An arginine on a loop of the target, the Bacillus DNA polymerase III subunit gamma and tau, marks one edge of this binding site. Beyond it lie a patch of phenylalanines and prolines and a cluster of acidic side chains. The binder is a 93-residue helical miniprotein.

Target: MNINENLKIIGRIGTGKTTILKELATKLDNVMVLDFIGEYEDLKELFEGDKLNVINLCNRTCPKVELSKEIIDLAKQHDFVIIDETFYLFAEEVKEFLSFLQQMKEANTKVIASFQTLPPIEIDIEFPQFIMLNQ

Starting binder: HYLTEEEQEELLARIKELLEELKELFDKIESEEDGEISEEDAEEFFDLVDELHDEAEIYGLKFNSFEAYIKGQKILNKAEILYKIVKRKIANQ

Structure prediction before any mutation:
Amino acid sequence: MNINENLKIIGRIGTGKTTILKELATKLDNVMVLDFIGEYEDLKELFEGDKLNVINLCNRTCPKVELSKEIIDLAKQHDFVIIDETFYLFAEEVKEFLSFLQQMKEANTKVIASFQTLPPIEIDIEFPQFIMLNQ
Amino acid sequence: HYLTEEEQEELLARIKELLEELKELFDKIESEEDGEISEEDAEEFFDLVDELHDEAEIYGLKFNSFEAYIKGQKILNKAEILYKIVKRKIANQ
């Protein structure tokens, strides 16, 4: 599969979004994972940071996780950023997430993001490629 | 097509009610002593998760506001947390 644009992976609870994202994380080069669900530690051990960089952001006490400037600057150094459970980045304010996407576009970094349902149009248009996990 | 405000309010109320039912069943499951989760309780729990997502997944219907979308996603996020806990409990049986 060729990922030349931002890719959204849409699937309901339990349809295997994390499985596909993990598969992509191992098949692509120069990948950073924003792991909001705490399920990528096994991959962290298998790969060096120049191939795969896992940032564990699991925080079950807050509906939104703010990305530090340091994390954003690190993301700009990667060809791909995988976001598992994208909700945590836009739960409080979509403008911050859209600003993040613009910074990734300026760095020529492709974003691969998971969603449980179709996102609003403001987000949807930023992800021209898609995978639908239907059941 | 986009939901009307009335349709959005009805949808949010319905999925919130389903979340409350899911929480009640979760509490029952968590209150079981050192026993395993019964097959009946697990099936009912997963059926409620599917129903909640069916109601929230109006594919082809779109929320007319980002605020309403976020309210629905918060409900789905809470359901996913409970789902993962139950799945792990079953896997450890």

Every structure and effect on binding here is a computed estimate, not a measurement. Each round tests swaps against the baseline, the best design so far. Swapped residues belong to the binder, and the partners they touch belong to the target.

## Round 1: Gln8Arg and His53Glu

Gln8, on helix 1, has no regular partner. His53, on helix 2, touches Arg12 and Ile13 and hydrogen-bonds to the Gln116 backbone. Would this variant bind more weakly than the baseline, or more strongly?

Prediction: More strongly, most likely, and both swaps stay. Glu53 forms a salt bridge with Arg12 and a hydrogen bond to the Ile13 backbone. Arg8 finds no partner, so the new charge pair is the likelier cause.

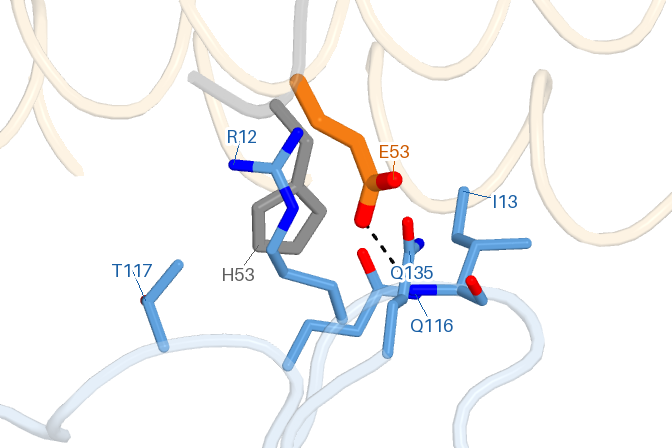
His53Glu near Arg12, Ile13 and Gln116, with the old side chain gray, the new one orange and target residues blue. Dashes in these pictures mark polar contacts in a single prediction; the text counts only contacts that most of the models share.

## Round 2: Glu53Met and Gln73Trp

Glu53 pairs with Arg12, while Gln73, on helix 3, touches Phe87 and hydrogen-bonds to Thr117. Would this be a stronger or a weaker candidate?

Prediction: Much weaker, it seems, and the binder cannot be placed reliably. Methionine gives up the charge and tryptophan may crowd the interface; either could be responsible.

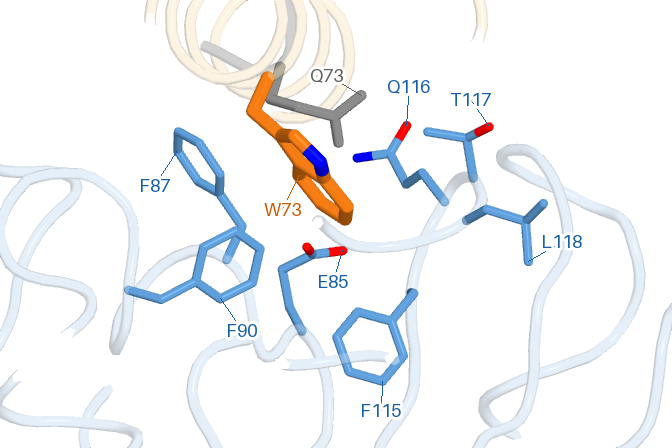
Gln73Trp among target Phe87, Phe90 and Thr117.

## Round 3: Gly60Val and Ile81Val

Gly60, on helix 2, has no lasting contact, and Ile81, on helix 3, grazes Tyr88. Could two valines give a tighter hold?

Prediction: Yes, and both join the baseline. Val60 only brushes Thr117, and Val81 brushes Arg60 and Tyr88. Binder Glu80 also gains a salt bridge with target Lys17, so the benefit may come from a small shift in seating.

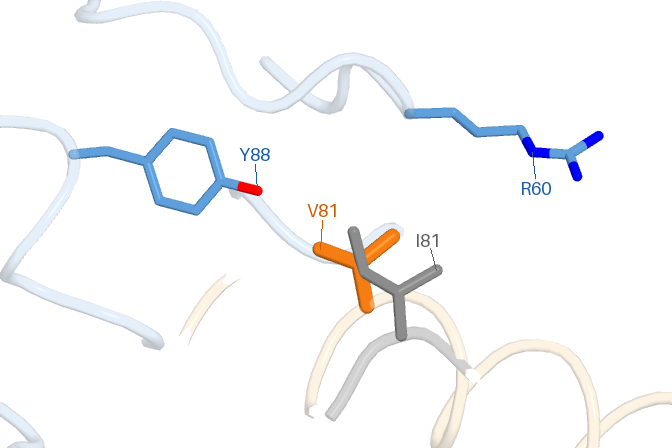
Ile81Val beside target Arg60 and Tyr88.

## Round 4: Tyr69Phe and Gln73Gly

On helix 3, Tyr69 touches Phe90 and Pro120 and hydrogen-bonds to the Leu118 backbone. Gln73 still meets Phe87 and Thr117. Would trimming both weaken binding or strengthen it?

Prediction: Strengthen it, most likely, and both carry forward. Phe69 nestles among Phe87, Phe90, Phe115, Pro119, Pro120 and Ile123, while Gly73 just skims Phe87. Losing the hydroxyl probably lets the ring sink into this oily pocket, and glycine may make room.

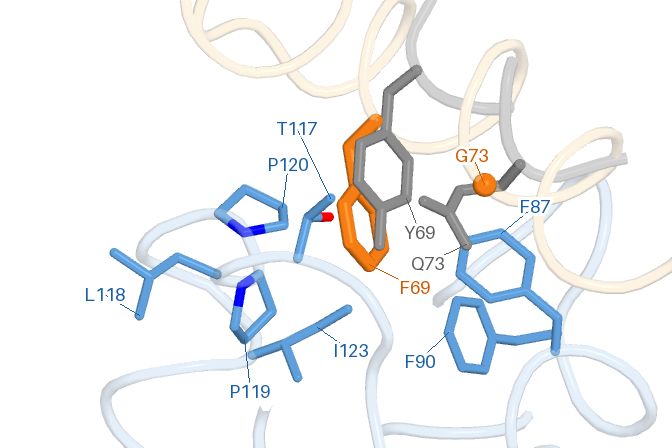
Tyr69Phe and Gln73Gly near target Phe87, Phe90, Pro120 and Ile123.

## Round 5: Tyr83Ser

Tyr83, on helix 3, lies against Ile13 and Gly14. Does serine make a stronger or a weaker candidate?

Prediction: Far weaker, it seems. Ser83 hardly reaches Ile13, and binder Lys84 loses its salt bridge with target Asp84. A broad ring presumably covers this loop in a way that little serine cannot.

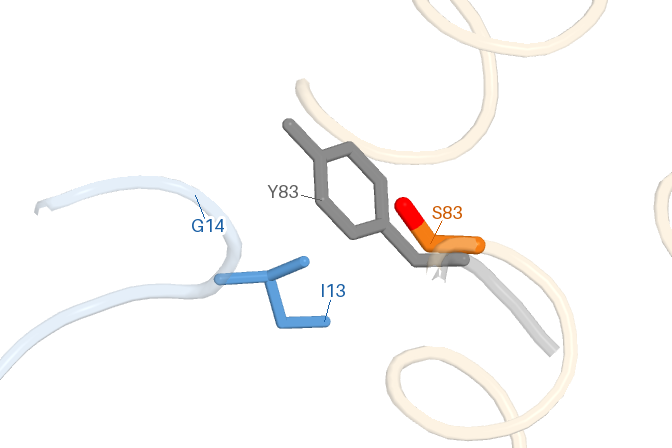
Tyr83Ser beside target Ile13 and Gly14.

## Round 6: Leu76Asn and Asn77Tyr

Midway along helix 3, Leu76 rests against Gln116 and Asn77 against Phe87. Could these swaps tighten the hold?

Prediction: No, the hold is much looser. Asn76 hydrogen-bonds to Gln116 and Tyr77 meets Glu85 and Tyr88, but binder Phe69 loses target Phe87, Phe115 and Ile123. The new contacts apparently come at the pocket's expense.

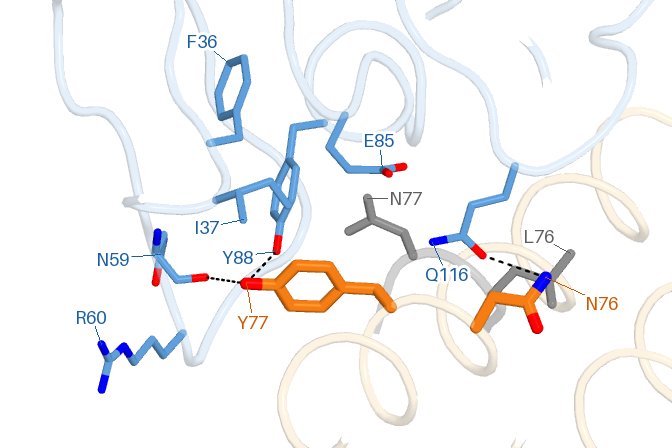
Leu76Asn and Asn77Tyr near target Glu85, Tyr88 and Gln116.

## Round 7: Glu53His and Glu80Asp

Glu53 pairs with Arg12. Glu80, on helix 3, bridges to Lys17, hydrogen-bonds to Gln116 and touches Ile13 and the like-charged Glu85. Would this variant bind more weakly or more strongly?

Prediction: More weakly, most likely. His53 regains the Gln116 backbone but forms no salt bridge. Asp80, probably too short, loses Lys17 and Gln116 while staying near Glu85. Either loss could matter.

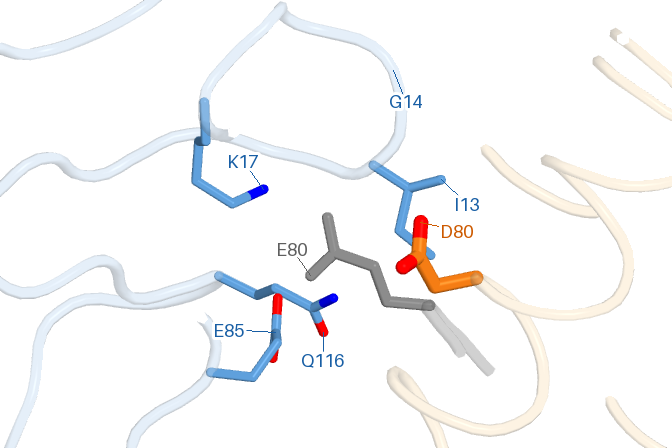
Glu80Asp near target Lys17, Glu85 and Gln116.

## Round 8: Phe26Ala and Ile70Ser

Phe26, on helix 1, leans on Arg60, and Ile70, on helix 3, on Phe90. Do smaller side chains make a stronger or a weaker candidate?

Prediction: Weaker, it seems. Ala26 loses its partner, and Ser70 trades Phe90 for a hydrogen bond to the Ala91 backbone. That bond may not repay the lost nonpolar contact.

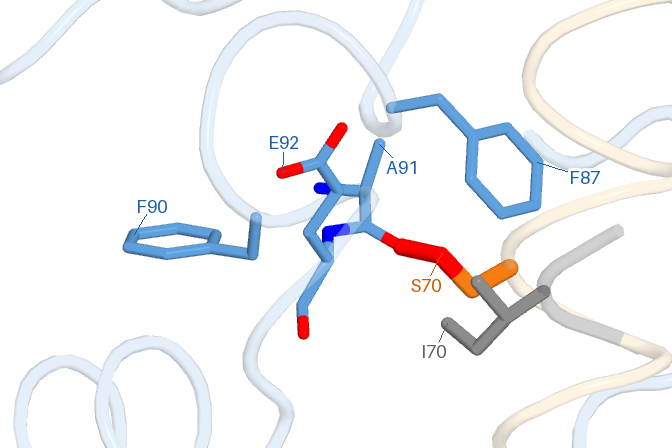
Ile70Ser near target Phe90 and Ala91.

## Round 9: Glu80Asp and Ile85Lys

Glu80 links Lys17 and Gln116, while Ile85, late in helix 3, touches Arg60. Could this pair grip more tightly?

Prediction: No, the grip loosens. Asp80 again misses both polar partners, and Lys85 makes no lasting contact, perhaps repelled by Arg60's positive charge.

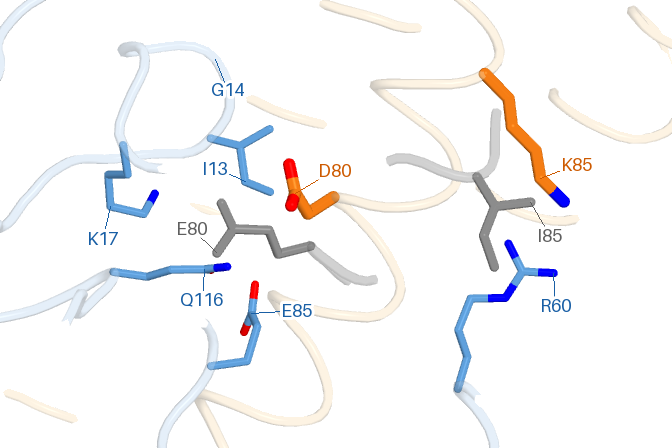
Glu80Asp and Ile85Lys near target Lys17, Arg60 and Gln116.

## Round 10: Ala79Tyr

Ala79, on helix 3, only just meets Ile13. Would tyrosine weaken binding or strengthen it?

Prediction: Weaken it greatly, most likely. No dependable arrangement of the complex emerges. A light contact need not mean spare room, and this spot probably cannot fit a large side chain.

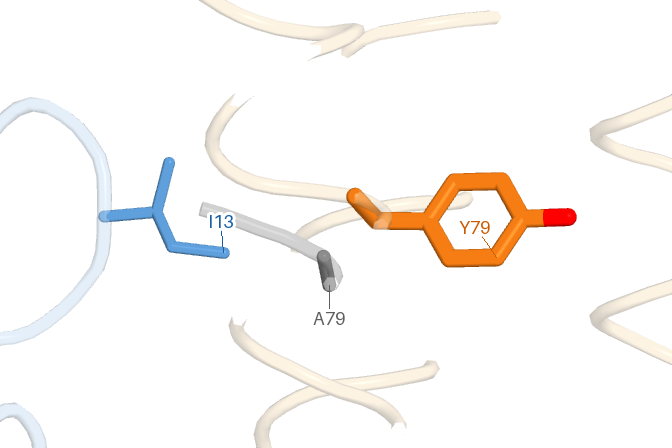
Ala79Tyr beside target Ile13.

## Round 11: Glu30Leu and Phe69Tyr

Glu30, on helix 1, forms a salt bridge with Arg60, and Phe69 fills the oily pocket. Is this candidate stronger or weaker?

Prediction: Weaker, it seems. Leu30 has no partner, and Tyr69 keeps Phe90 and the prolines but loses Phe87, Phe115 and Ile123. That echoes round 4 and suggests the pocket disfavors a hydroxyl, though the missing salt bridge may also count.

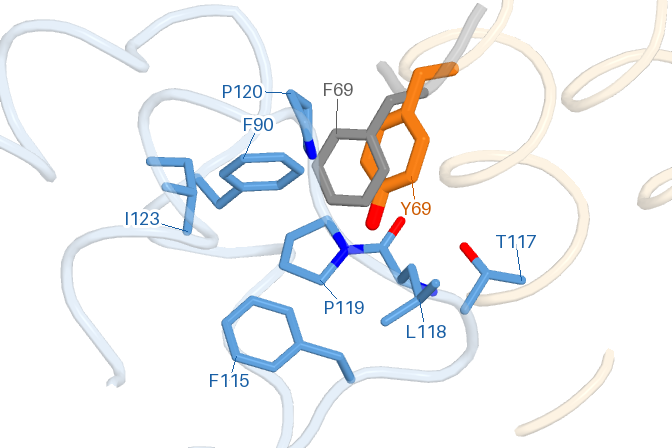
Phe69Tyr near target Phe90, Phe115, Pro120 and Ile123.

## Round 12: Glu80Asp and Ile85Asp

Glu80 reaches Lys17 and Gln116, and Ile85 sits against Arg60. Could two aspartates tighten the hold?

Prediction: No, it is looser. Asp85 bridges to Arg60, but binder Glu30 loses its own bridge there, and Asp80 falls short again. Every variant with Asp80 does worse, which casts suspicion on it, although it never appears alone.

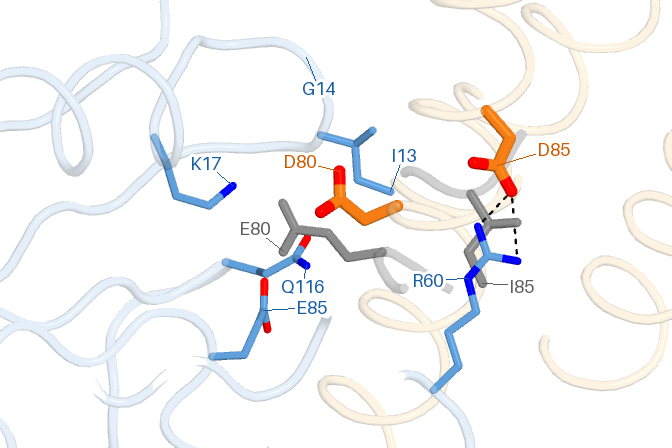
Glu80Asp and Ile85Asp near target Lys17, Arg60 and Gln116.

## Round 13: Lys84Met

Lys84, on helix 3, forms salt bridges with Asp84 and Glu85, hydrogen-bonds to Thr18 and touches Ile37 and Glu39. Would methionine bind more weakly or more strongly?

Prediction: Far more weakly, most likely. Met84 keeps only Glu39. The side chains are similar in length, so the charged tip is probably what this acidic cluster needs.

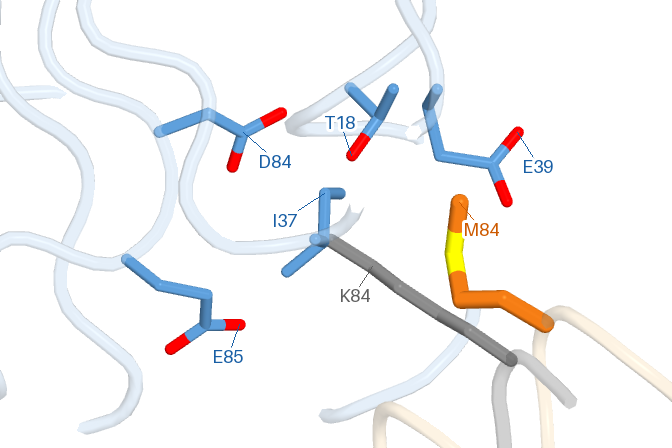
Lys84Met among target Thr18, Glu39, Asp84 and Glu85.

## Round 14: Glu53Asp and Arg88Leu

Glu53 pairs with Arg12, and Arg88, near the end of helix 3, with Glu39. Is this a stronger or a weaker candidate?

Prediction: Weaker, it seems. Asp53 keeps its salt bridge and backbone hydrogen bond but no longer nestles against Ile13. Leu88 has no partner. Binder Lys84 picks up a bridge to target Glu39, apparently too little compensation.

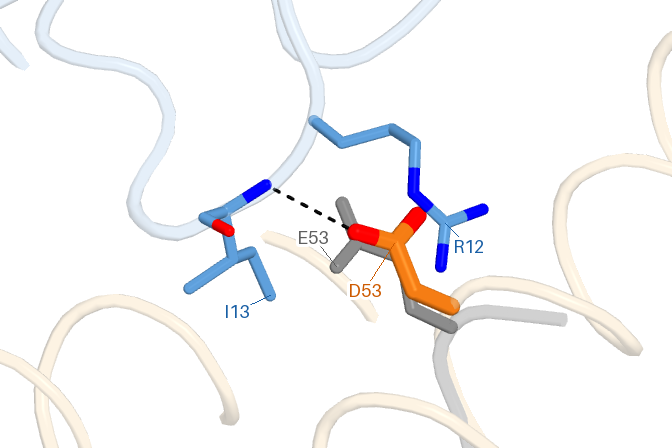
Glu53Asp beside target Arg12 and Ile13.

## Round 15: Phe66Leu

Phe66, early in helix 3, touches Val94 and Pro120. Could leucine give a tighter hold?

Prediction: Yes, and Leu66 enters the baseline. It keeps both partners and adds Glu122, while binder Ile70 moves from target Phe90 to Glu92, Glu93 and Val94. A smaller, still nonpolar side chain may let this end of the helix settle better.

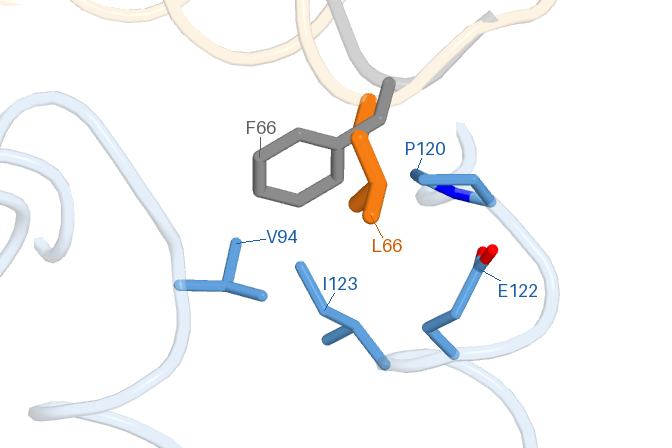
Phe66Leu near target Val94, Pro120 and Glu122.

## Round 16: Ile70Phe and Ala79Leu

Ile70 now touches Glu92, Glu93 and Val94, and Ala79 skims Ile13. Would larger side chains weaken binding or strengthen it?

Prediction: Weaken it sharply, most likely. Phe70 reaches Phe87, Phe90, Val94, Phe97 and Ile123, and Leu79 presses on Ile13, but binder Phe69 loses target Phe90. The rings may compete for space, or position 79 may be crowded, as round 10 suggests.

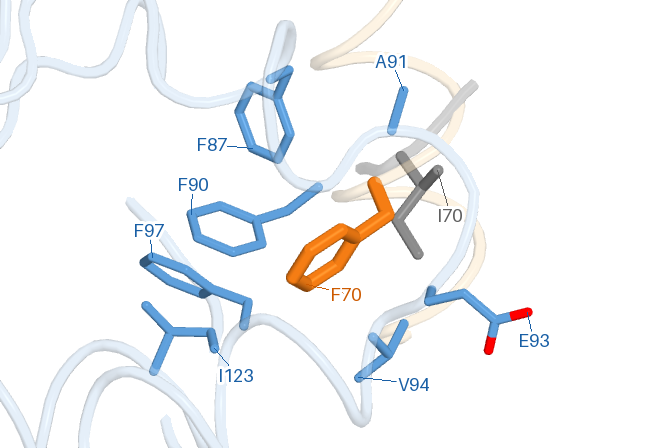
Ile70Phe among target Phe87, Phe90, Val94 and Phe97.

## Round 17: Phe26Asn and Glu57Gln

Phe26 now only grazes Arg60, while Glu57, on helix 2, forms a salt bridge with Arg12. Do two amides make a stronger or a weaker candidate?

Prediction: Weaker, it seems. Asn26 has no partner, and Gln57 leaves Arg12 for the Gln116 backbone. The lost charge pair is a plausible cause, though both variants lacking Phe26 fare worse.

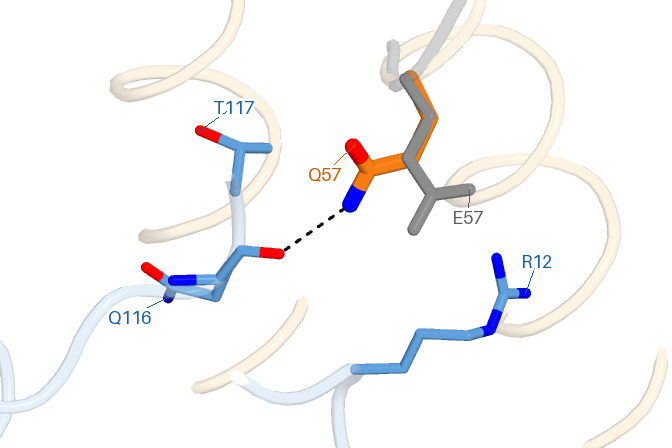
Glu57Gln near target Arg12 and Gln116.

## Round 18: Leu66Lys and Asn77Met

Leu66 touches Val94, Pro120 and Glu122, and Asn77 touches Glu85 and Phe87. Could these swaps tighten the hold?

Prediction: No, it is far looser, and the binder's position becomes uncertain. Lysine brings charge to a largely nonpolar spot, and methionine, like tyrosine earlier, may be too large for position 77.

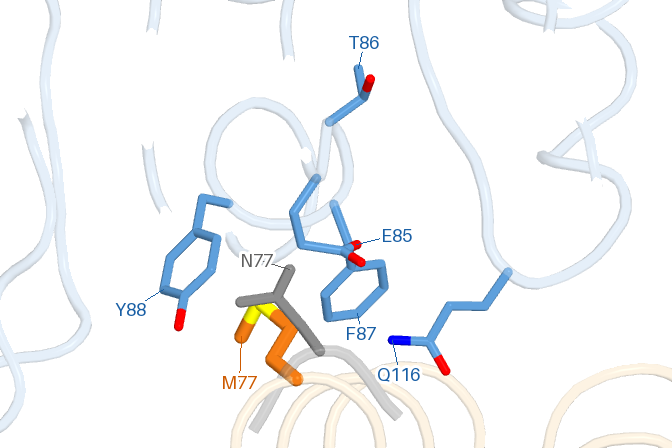
Asn77Met near target Glu85, Phe87 and Tyr88.

## Round 19: Gly73Met and Glu80Leu

Gly73 lightly meets Phe87, while Glu80 touches Ile13 and bonds with Lys17 and Gln116. Would this variant bind more weakly or more strongly?

Prediction: Much more weakly, most likely, with no trustworthy model of the complex. Leucine cannot make glutamate's polar bonds, and methionine may obstruct a close approach; their effects cannot be separated.

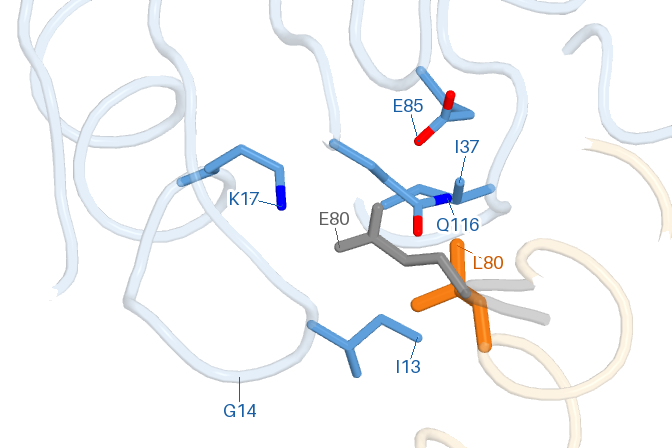
Glu80Leu near target Ile13, Lys17 and Gln116.

## What this target wants

The best design is the round 15 baseline, carrying Gln8Arg, His53Glu, Gly60Val, Phe66Leu, Tyr69Phe, Gln73Gly and Ile81Val. It is predicted to be a far better binder than the start, with a confidently modelled interface.

Final binder: HYLTEEEREELLARIKELLEELKELFDKIESEEDGEISEEDAEEFFDLVDELEDEAEIYVLKFNSLEAFIKGGKILNKAEVLYKIVKRKIANQ

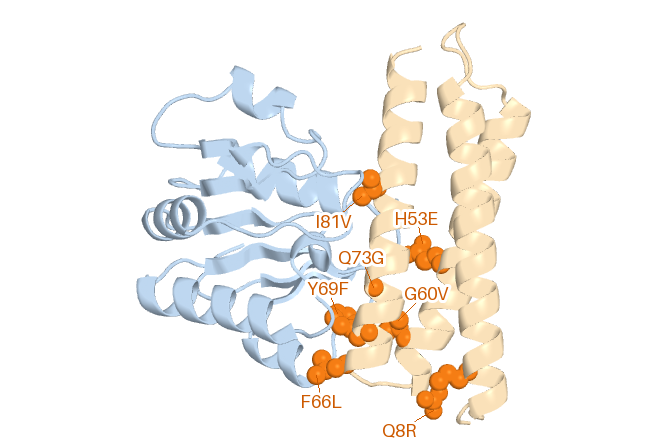
The final complex, with the target pale blue, the binder pale orange and side chains that differ from the start as orange spheres.

The predictions favor a binder whose helix 3 carries most of the interface. Phenylalanine at binder position 69 suits the target's phenylalanine and proline pocket, flanked by medium-sized nonpolar residues, Leu66 and Ile70. Binder Tyr83 covers target Ile13 and Gly14, and binder Lys84 supplies positive charge to target Asp84 and Glu85. Swapping either of those two alone brings a large predicted loss.

The predictions also favor matched charges elsewhere, though that evidence comes from paired swaps. Binder Glu53 and Glu57 face target Arg12, binder Glu80 has the length to reach target Lys17, and binder Glu30 and Arg88 pair with target Arg60 and Glu39 respectively.

They disfavor removing those charges, adding bulk at binder position 79 and, less certainly, enlarging 70, 73 or 77. Above all, extra contacts do not guarantee a better prediction, especially when they disturb binder Phe69 in its pocket.